User: The target is a Cryptobacterium curtum protein, or possibly one domain of it, predicted to bind nucleic acid and implicated in transcription termination. How does this 72-residue minibinder sit on it?

Target sequence: MMNAAATTRRSHEPPLRTRRCMTCSSKREKADLFRVVRHADGTVAFDPTGRAPGRGAYVCSPACLEEACRKGLMGRALKTRVDNRAAQQIVADMLREHERRAGID

Starting design: QHMIVVVVDGELTVYPEDKHGNRAFFFMKADGTYTLRFKLRRDRSGRRFRRRALRRIRRAVRRHLRRKRAAQ

In silico complex, binder last:
Amino acid sequence: MMNAAATTRRSHEPPLRTRRCMTCSSKREKADLFRVVRHADGTVAFDPTGRAPGRGAYVCSPACLEEACRKGLMGRALKTRVDNRAAQQIVADMLREHERRAGID
Amino acid sequence: QHMIVVVVDGELTVYPEDKHGNRAFFFMKADGTYTLRFKLRRDRSGRRFRRRALRRIRRAVRRHLRRKRAAQ
């Protein structure tokens, strides 16, 4: 009778618990990345817990986040406009969390 | 060298970082109270970075305060 069907994953699809930085494409565990989220109401904000509902995009570092802002990568990844005010707030919030995780307080 | 400067709702953040992993985090509220923290190598690069970062942060603060006063 019929053989078991083979399941093929695309070769560049990341594992379930890792994500790629939107800027440098570096693959990291989600816990080592910083998440920006688009909420259901369309607002875009930094997500310090990583658990906020909505579409997420990730960066690995402050430098990558700043470059993402310059190149419009957040808007591309989240499929929405990110105005300058929101981008500035996201950078400020991400820097705060970056320092908290490094034990600098 | 790399330095992020952001102002949101009258609050200033300054984040200098170099290629050696030395960095500083400066945050000043609208009322002028602030936090300043360093993560520095325990060598000459860390000492040089600290001096330069303090100079750059001081300059950013002066520029911010001048802009804030001009907006009143």
């Amino acid at each position: 009778m019929m053989n078991a069907a083979a399941t093929t994953r695309r070769s560049h699809e990341p594992p379930l618990r890792t994500r790629r930085c939107m800027t440098c494409s570096s693959k990291r565990e989600k816990a080592d990345l910083f998440r920006v989220v688009r909420h259901a109401d369309g607002t875009v904000a930094f997500d310090p817990t990583g658990r906020a509902p909505g579409r997420g995009a990730y960066v690995c570092s402050p430098a990558c986040l700043e470059e993402a802002c310059r190149k419009g990568l957040m808007g591309r990844a989240l499929k929405t406009r990110v105005d300058n005010r929101a981008a500035q707030q996201i950078v400020a919030d991400m820097l705060r969390e970056h320092e908290r995780r490094a034990g600098i307080d | 060298q790399h330095m992020i400067v952001v102002v949101v709702d009258g609050e200033l953040t300054v984040y200098p970082e170099d290629k050696h992993g030395n960095r500083a985090f400066f945050f000043m509220k609208a009322d002028g109270t602030y936090t300043l923290r360093f993560k520095l190598r325990r060598d000459r690069s860390g000492r040089r970075f600290r001096r330069r970062a303090l100079r750059r942060i001081r300059r950013a603060v002066r520029r911010h305060l001048r802009r804030k006063r001009a907006a009143q």

Reply: It lays a beta sheet against the target's helices and tail. On the binder's first strand, His2 hydrogen-bonds to target Glu66, Ile4 rests on Pro62, Glu66 and Leu95, and Val6 and Val8 lie around Gln88. Binder Tyr15 and Phe25 also meet target Leu95. Salt bridges join binder Asp9, Arg23 and Arg37 to target Arg85, Glu99 and Asp105, respectively.

All structures and changes in binding here are computed, not measured. Each variant is compared with the reference, the best design so far.

User: Do R23Q and F25S together bring a gain in affinity?

Reply: No, predicted affinity falls sharply, and no reliable bound structure emerges. Binder Arg23 pairs with target Glu99, while Phe25 covers target Leu95, Arg96 and Glu99. Glutamine lacks the charge and serine the broad nonpolar face, so either loss could be responsible.

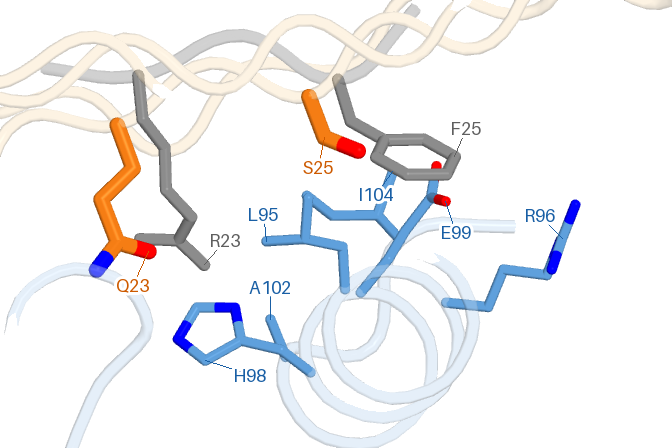
F25S and R23Q near target Leu95, Arg96, His98 and Glu99, with old side chains gray, new ones orange and target residues blue. Each close-up shows one of several predicted models, with close polar atoms joined by dashes; some don't hold up in repeat predictions, and the text doesn't count them.

User: Does the I4H, D9S variant bind less well than the reference?

Reply: Yes, much less well in the prediction, with no dependable pose. Histidine puts a polar ring where binder Ile4 meets the nonpolar Pro62 and Leu95 of the target. Serine also removes the charge that pairs binder Asp9 with target Arg85.

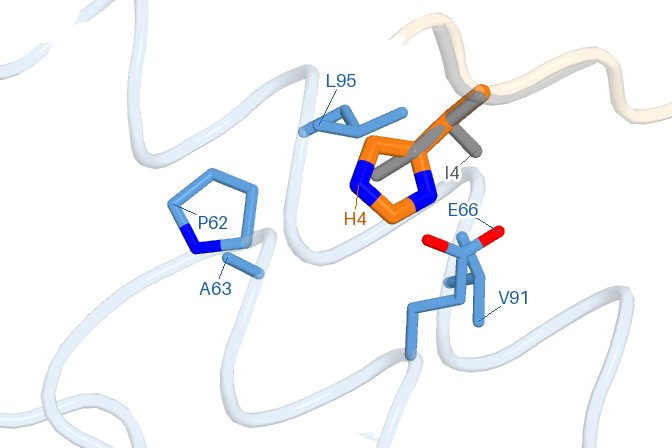
I4H overlaid on the earlier pose, near target Pro62, Glu66 and Leu95.

User: Is the variant with H2V, V7T and R37M a stronger binder?

Reply: No, it is predicted to be far weaker, and its placement is uncertain. Valine cannot keep the hydrogen bond from binder His2 to target Glu66, nor methionine the salt bridge from Arg37 to target Asp105. Binder Val7 only grazes target Gln88, making the lost polar pairings the likelier causes.

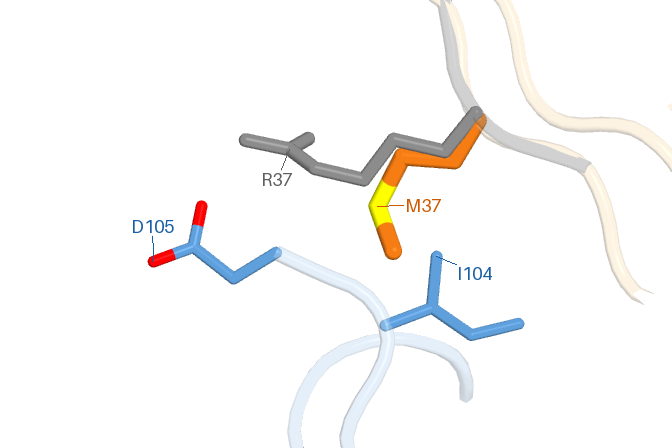
R37M overlaid on the earlier pose, beside target Ile104 and Asp105.

User: Is F25Y a gain-of-affinity mutation?

Reply: No, computed affinity drops steeply, leaving no trustworthy pose. Tyrosine adds only a hydroxyl to the binder ring lying on target Leu95, Arg96 and Glu99. That spot may lack room for it, or bury it without a hydrogen-bond partner.

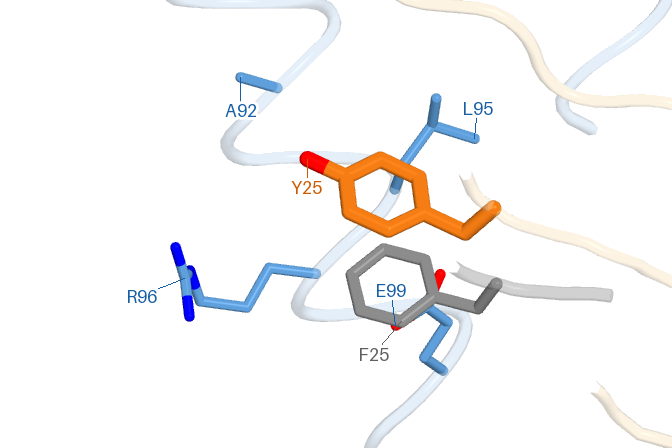
F25Y among target Ala92, Leu95, Arg96 and Glu99.

User: Do H2N and I4F weaken binding?

Reply: Yes, the predicted loss is large, with no settled binding mode. Asparagine may not reach target Glu66 as binder His2 does, and phenylalanine may crowd the space Ile4 fills by target Pro62 and Leu95. Their effects cannot be separated.

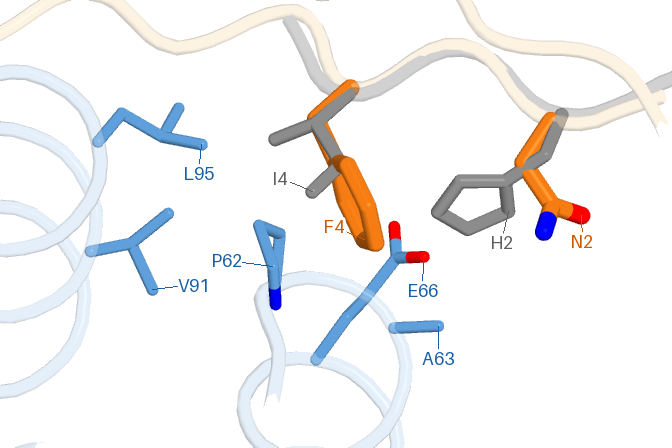
I4F and H2N overlaid on the earlier pose, near target Pro62, Ala63, Glu66 and Leu95.

User: Is the Y15F, R56L variant a stronger binder?

Reply: Yes, it is predicted to be stronger, and it becomes the reference with both mutations. Binder Tyr15 touches target Pro62 and Leu95; Phe15 keeps these and also reaches His98 and Glu99. Shedding the hydroxyl may let the ring settle closer. Binder position 56, in a helix, has no stable target contact before or after, but could contribute indirectly.

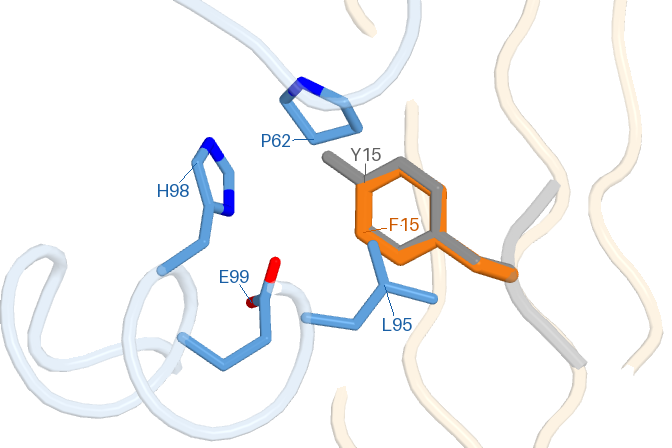
Y15F among target Pro62, Leu95, His98 and Glu99.

User: Does combining H2F, V8E and F25W raise affinity?

Reply: No, modelled affinity is greatly reduced, and the complex is poorly defined. Phenylalanine cannot supply binder His2's hydrogen bond to target Glu66. Glutamate puts a charge where binder Val8 nestles against target Gln88 and Gln89, and tryptophan may be too bulky for Phe25's place on target Leu95.

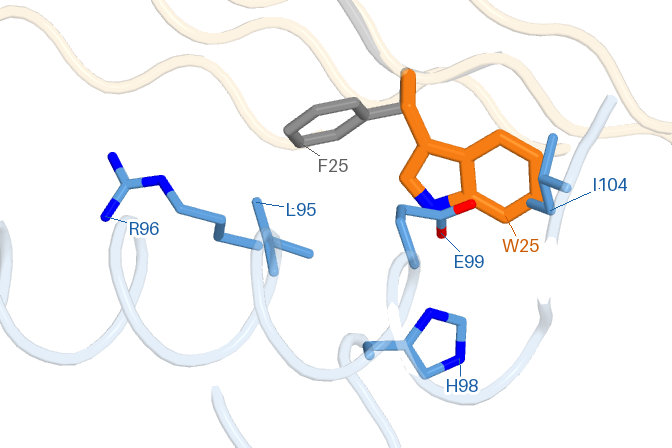
F25W overlaid on the earlier pose, near target Leu95, Arg96 and Glu99.

User: Does the F15H, R37E variant bind less well?

Reply: Yes, far less well by prediction, with no convincing pose. Histidine makes the binder ring against target Pro62 and Leu95 smaller and more polar. Binder Arg37 only brushes target Asp105 in this reference, but a glutamate there could repel it.

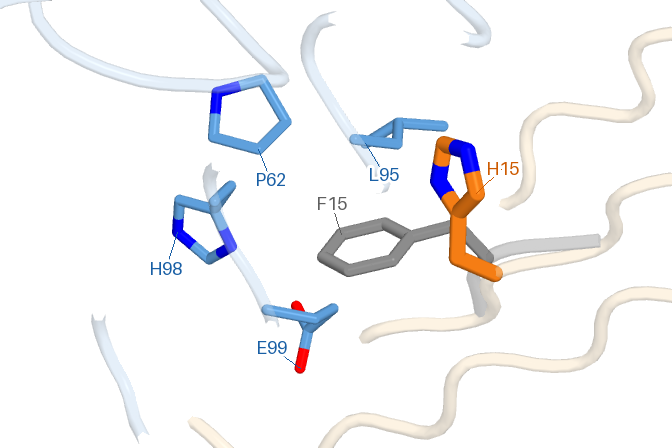
F15H overlaid on the earlier pose, near target Pro62, Leu95, His98 and Glu99.

User: Do R23M, K29E and F38M make a stronger binder?

Reply: No, the variant is expected to be much weaker and cannot be placed reliably. Binder Arg23 lies on target His98 and pairs with Glu99, a salt bridge methionine cannot form. Binder Lys29 has no consistent target contact, and Phe38 hardly meets target Asp105. The cause could lie with any of the three.

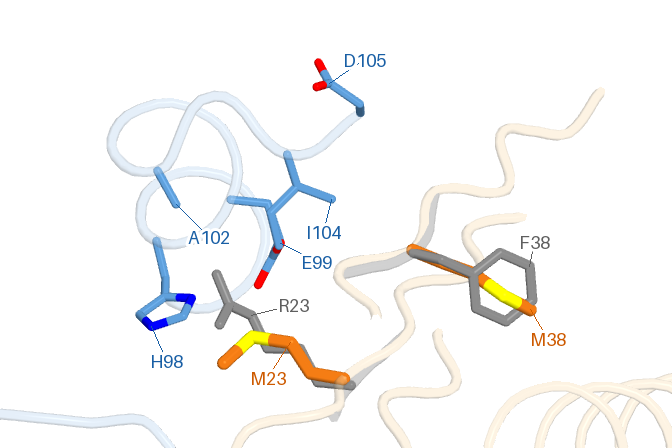
R23M and F38M overlaid on the earlier pose, near target His98, Glu99, Ile104 and Asp105.

User: Is F38M alone a gain-of-affinity mutation?

Reply: No, predicted affinity again falls heavily, without a dependable pose. Binder Phe38's marginal contact with target Asp105 does not explain this. The mutation could be enough to account for the previous variant's loss, leaving the effects of R23M and K29E unknown.

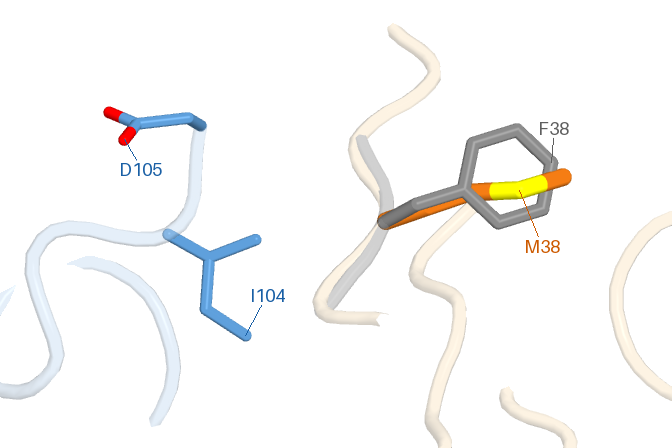
F38M overlaid on the earlier pose, near target Ile104 and Asp105.

User: Does the F15Y, K39R variant bind less well?

Reply: No, about as well in the prediction, so the reference stays. Binder Tyr15 keeps target Pro62, Leu95 and His98 but loses Glu99, while position 39 has no lasting target contact with either side chain. Tyrosine appears tolerated, which cautions against crediting the earlier gain to Y15F alone.

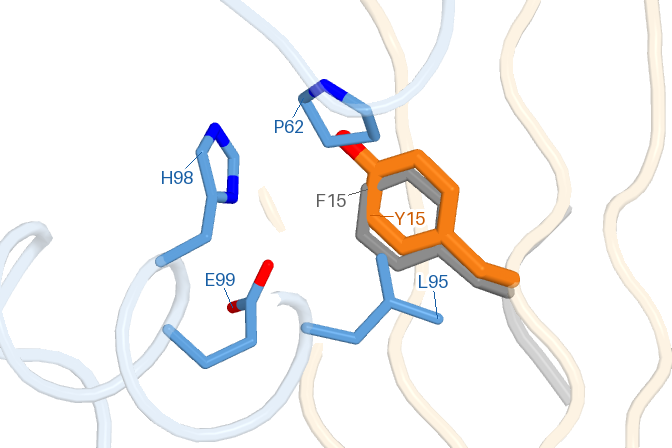
F15Y among target Pro62, Leu95, His98 and Glu99.

User: Is the V8S, R37M variant a stronger binder?

Reply: No, it is computed to be far weaker, with an unresolved pose. Serine offers less surface to target Gln88 and Gln89 than binder Val8 does, and favors strands less. Methionine removes the charge near target Asp105, though binder Arg37's faint contact makes Val8 the more obvious suspect.

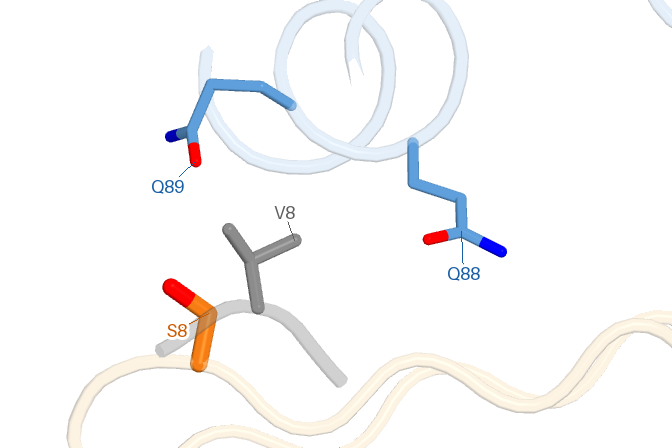
V8S beside target Gln88 and Gln89.

User: Do Q1N, P16L and F38M together improve affinity?

Reply: Yes, predicted affinity improves, and all three enter the reference. None of the new side chains holds a steady target contact, and of the old ones only Phe38 grazes target Asp105. Elsewhere, binder His2 gains packing on target Ala63, while Phe15 leaves target Glu99 and Arg23 leaves target His98.

These shifts do not readily explain the gain. Replacing proline restores a backbone NH and may regularize the binder's second strand, but P16L is not isolated. The effect of F38M evidently depends on the surrounding sequence.

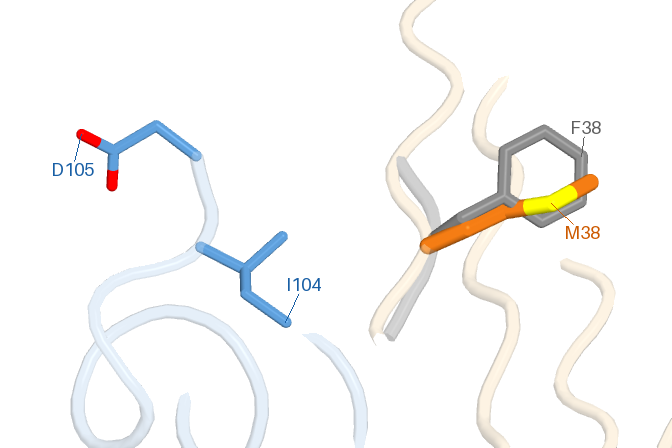
F38M near target Ile104 and Asp105.

User: Does the D9N, F15I variant bind less well?

Reply: Yes, a large loss is predicted, and no clear pose remains. Binder Asp9 now only skims target Gln89, whereas Phe15 lies against target Pro62, Leu95 and His98. Branched isoleucine probably cannot cover that patch as a flat ring does, though the lost charge may also matter.

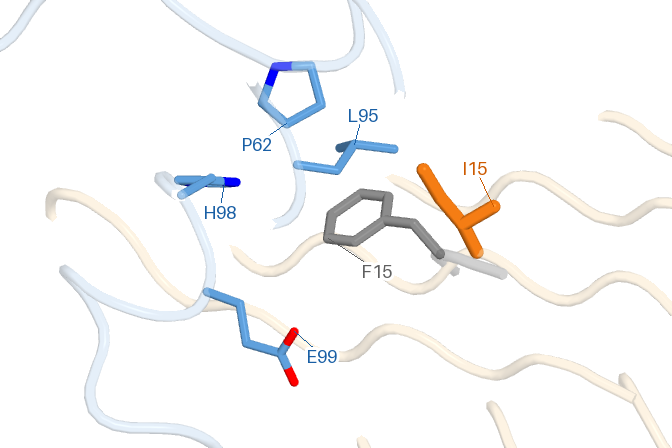
F15I among target Pro62, Leu95, His98 and Glu99.

User: Do F15N, R23L and F25E give a stronger binder?

Reply: No, a far weaker one in the model, with no credible placement. Both binder rings on target Leu95 become polar side chains. Leucine also gives up binder Arg23's salt bridge to target Glu99, while the new Glu25 could repel that same residue.

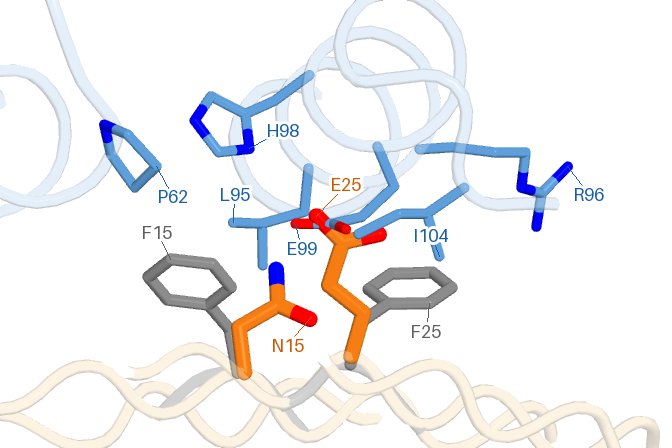
F15N and F25E overlaid on the earlier pose, near target Pro62, Leu95, Arg96 and Glu99.

User: Is there an affinity gain from V6A, V8T and F15M?

Reply: No, predicted affinity drops sharply, and the pose is uncertain. Alanine shortens binder Val6, which rests on target Val91 and Ala92. Threonine adds polarity against target Gln88 and Gln89, and methionine replaces the rigid ring on target Pro62, Leu95 and His98. Several modest packing losses may be adding up.

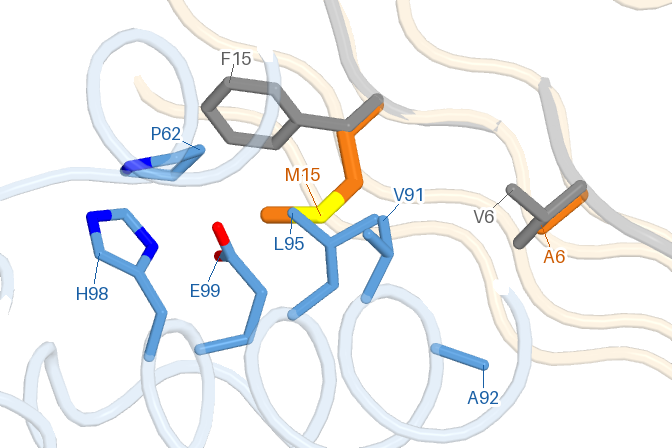
F15M and V6A overlaid on the earlier pose, near target Pro62, Val91, Ala92 and Leu95.

User: Does R23M alone make the design bind less well?

Reply: No, it is predicted to bind better, and becomes the reference. Binder position 23 trades its salt bridge with target Glu99 for packing on His98. Binder Phe25 moves from target Leu95 and Arg96 toward His98 and Ile104, while binder Phe27 comes onto Leu95. The rearranged nonpolar packing seems to outweigh the ion pair, and this time the gain belongs to a single mutation.

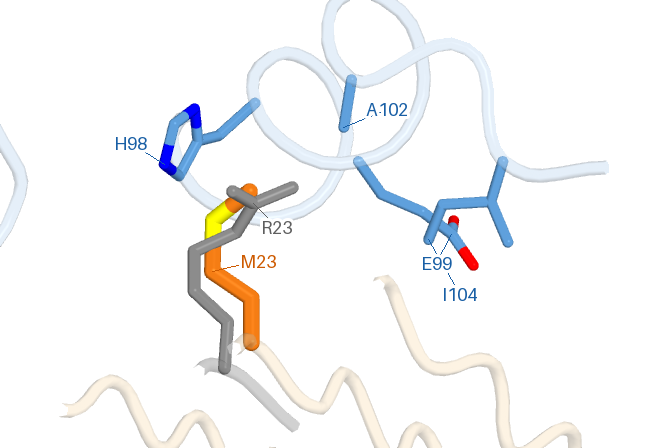
R23M near target His98, Glu99, Ala102 and Ile104.

User: Is the variant with H2S, T13N and F15Y a stronger binder?

Reply: No, it is predicted to be roughly equivalent, and the reference stands. Ser2 loses binder His2's contacts with target Ala63 and Glu66. Binder position 13 shifts from target Leu95 to Ala92, and Tyr15 keeps the ring's packing while adding a hydrogen bond to target His98.

Elsewhere, binder Val6 gains target Gln88 and Phe25 gains target Ala102, but Ile4 loses target Leu95. Gains and losses may cancel.

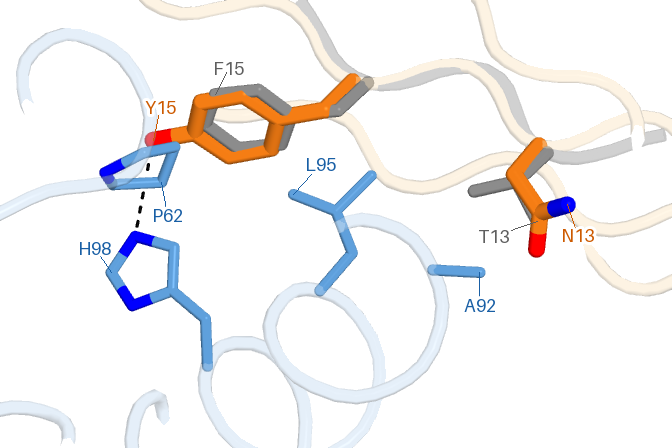
F15Y and T13N near target Pro62, Ala92, Leu95 and His98.

User: Which design is best overall?

Reply: The one carrying Q1N, Y15F, P16L, R23M, F38M and R56L. It is predicted to bind far better than the start, with a confidently modelled interface.

Final design: NHMIVVVVDGELTVFLEDKHGNMAFFFMKADGTYTLRMKLRRDRSGRRFRRRALRLIRRAVRRHLRRKRAAQ

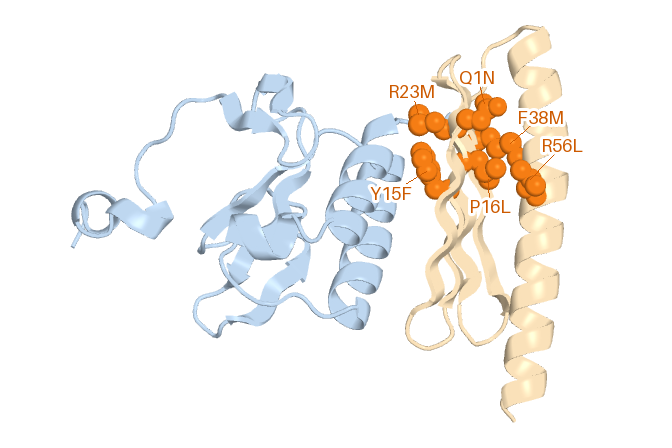
The final complex, with the target pale blue, the binder pale orange and side chains that differ from the start as orange spheres.

User: What does this target want from a binder?

Reply: The predictions favor a nonpolar sheet face around target Leu95, formed by binder Ile4, Thr13, Phe15 and Phe27. Position 15 suits phenylalanine or tyrosine. Toward target His98 and Ile104, they favor methionine at binder position 23 and phenylalanine at 25, where even tyrosine is costly in the starting design. Compact valines at 6 and 8 cover target Val91, Ala92, Gln88 and Gln89.

Polar contacts line the edges: binder His2 with target Glu66, Asp9 with target Arg85, Arg37 with target Asp105, and Lys39 with the backbone of target Ala102. Their individual worth is unclear, and His2 can be replaced in at least one combination.

The predictions argue against polar or bulkier side chains at binder positions 4 and 25, smaller or polar ones at 6 and 8, and histidine or nonaromatic ones at 15. Most of that evidence comes from combined mutations, so it supports preserving this closely packed face more firmly than it rules out any one substitution.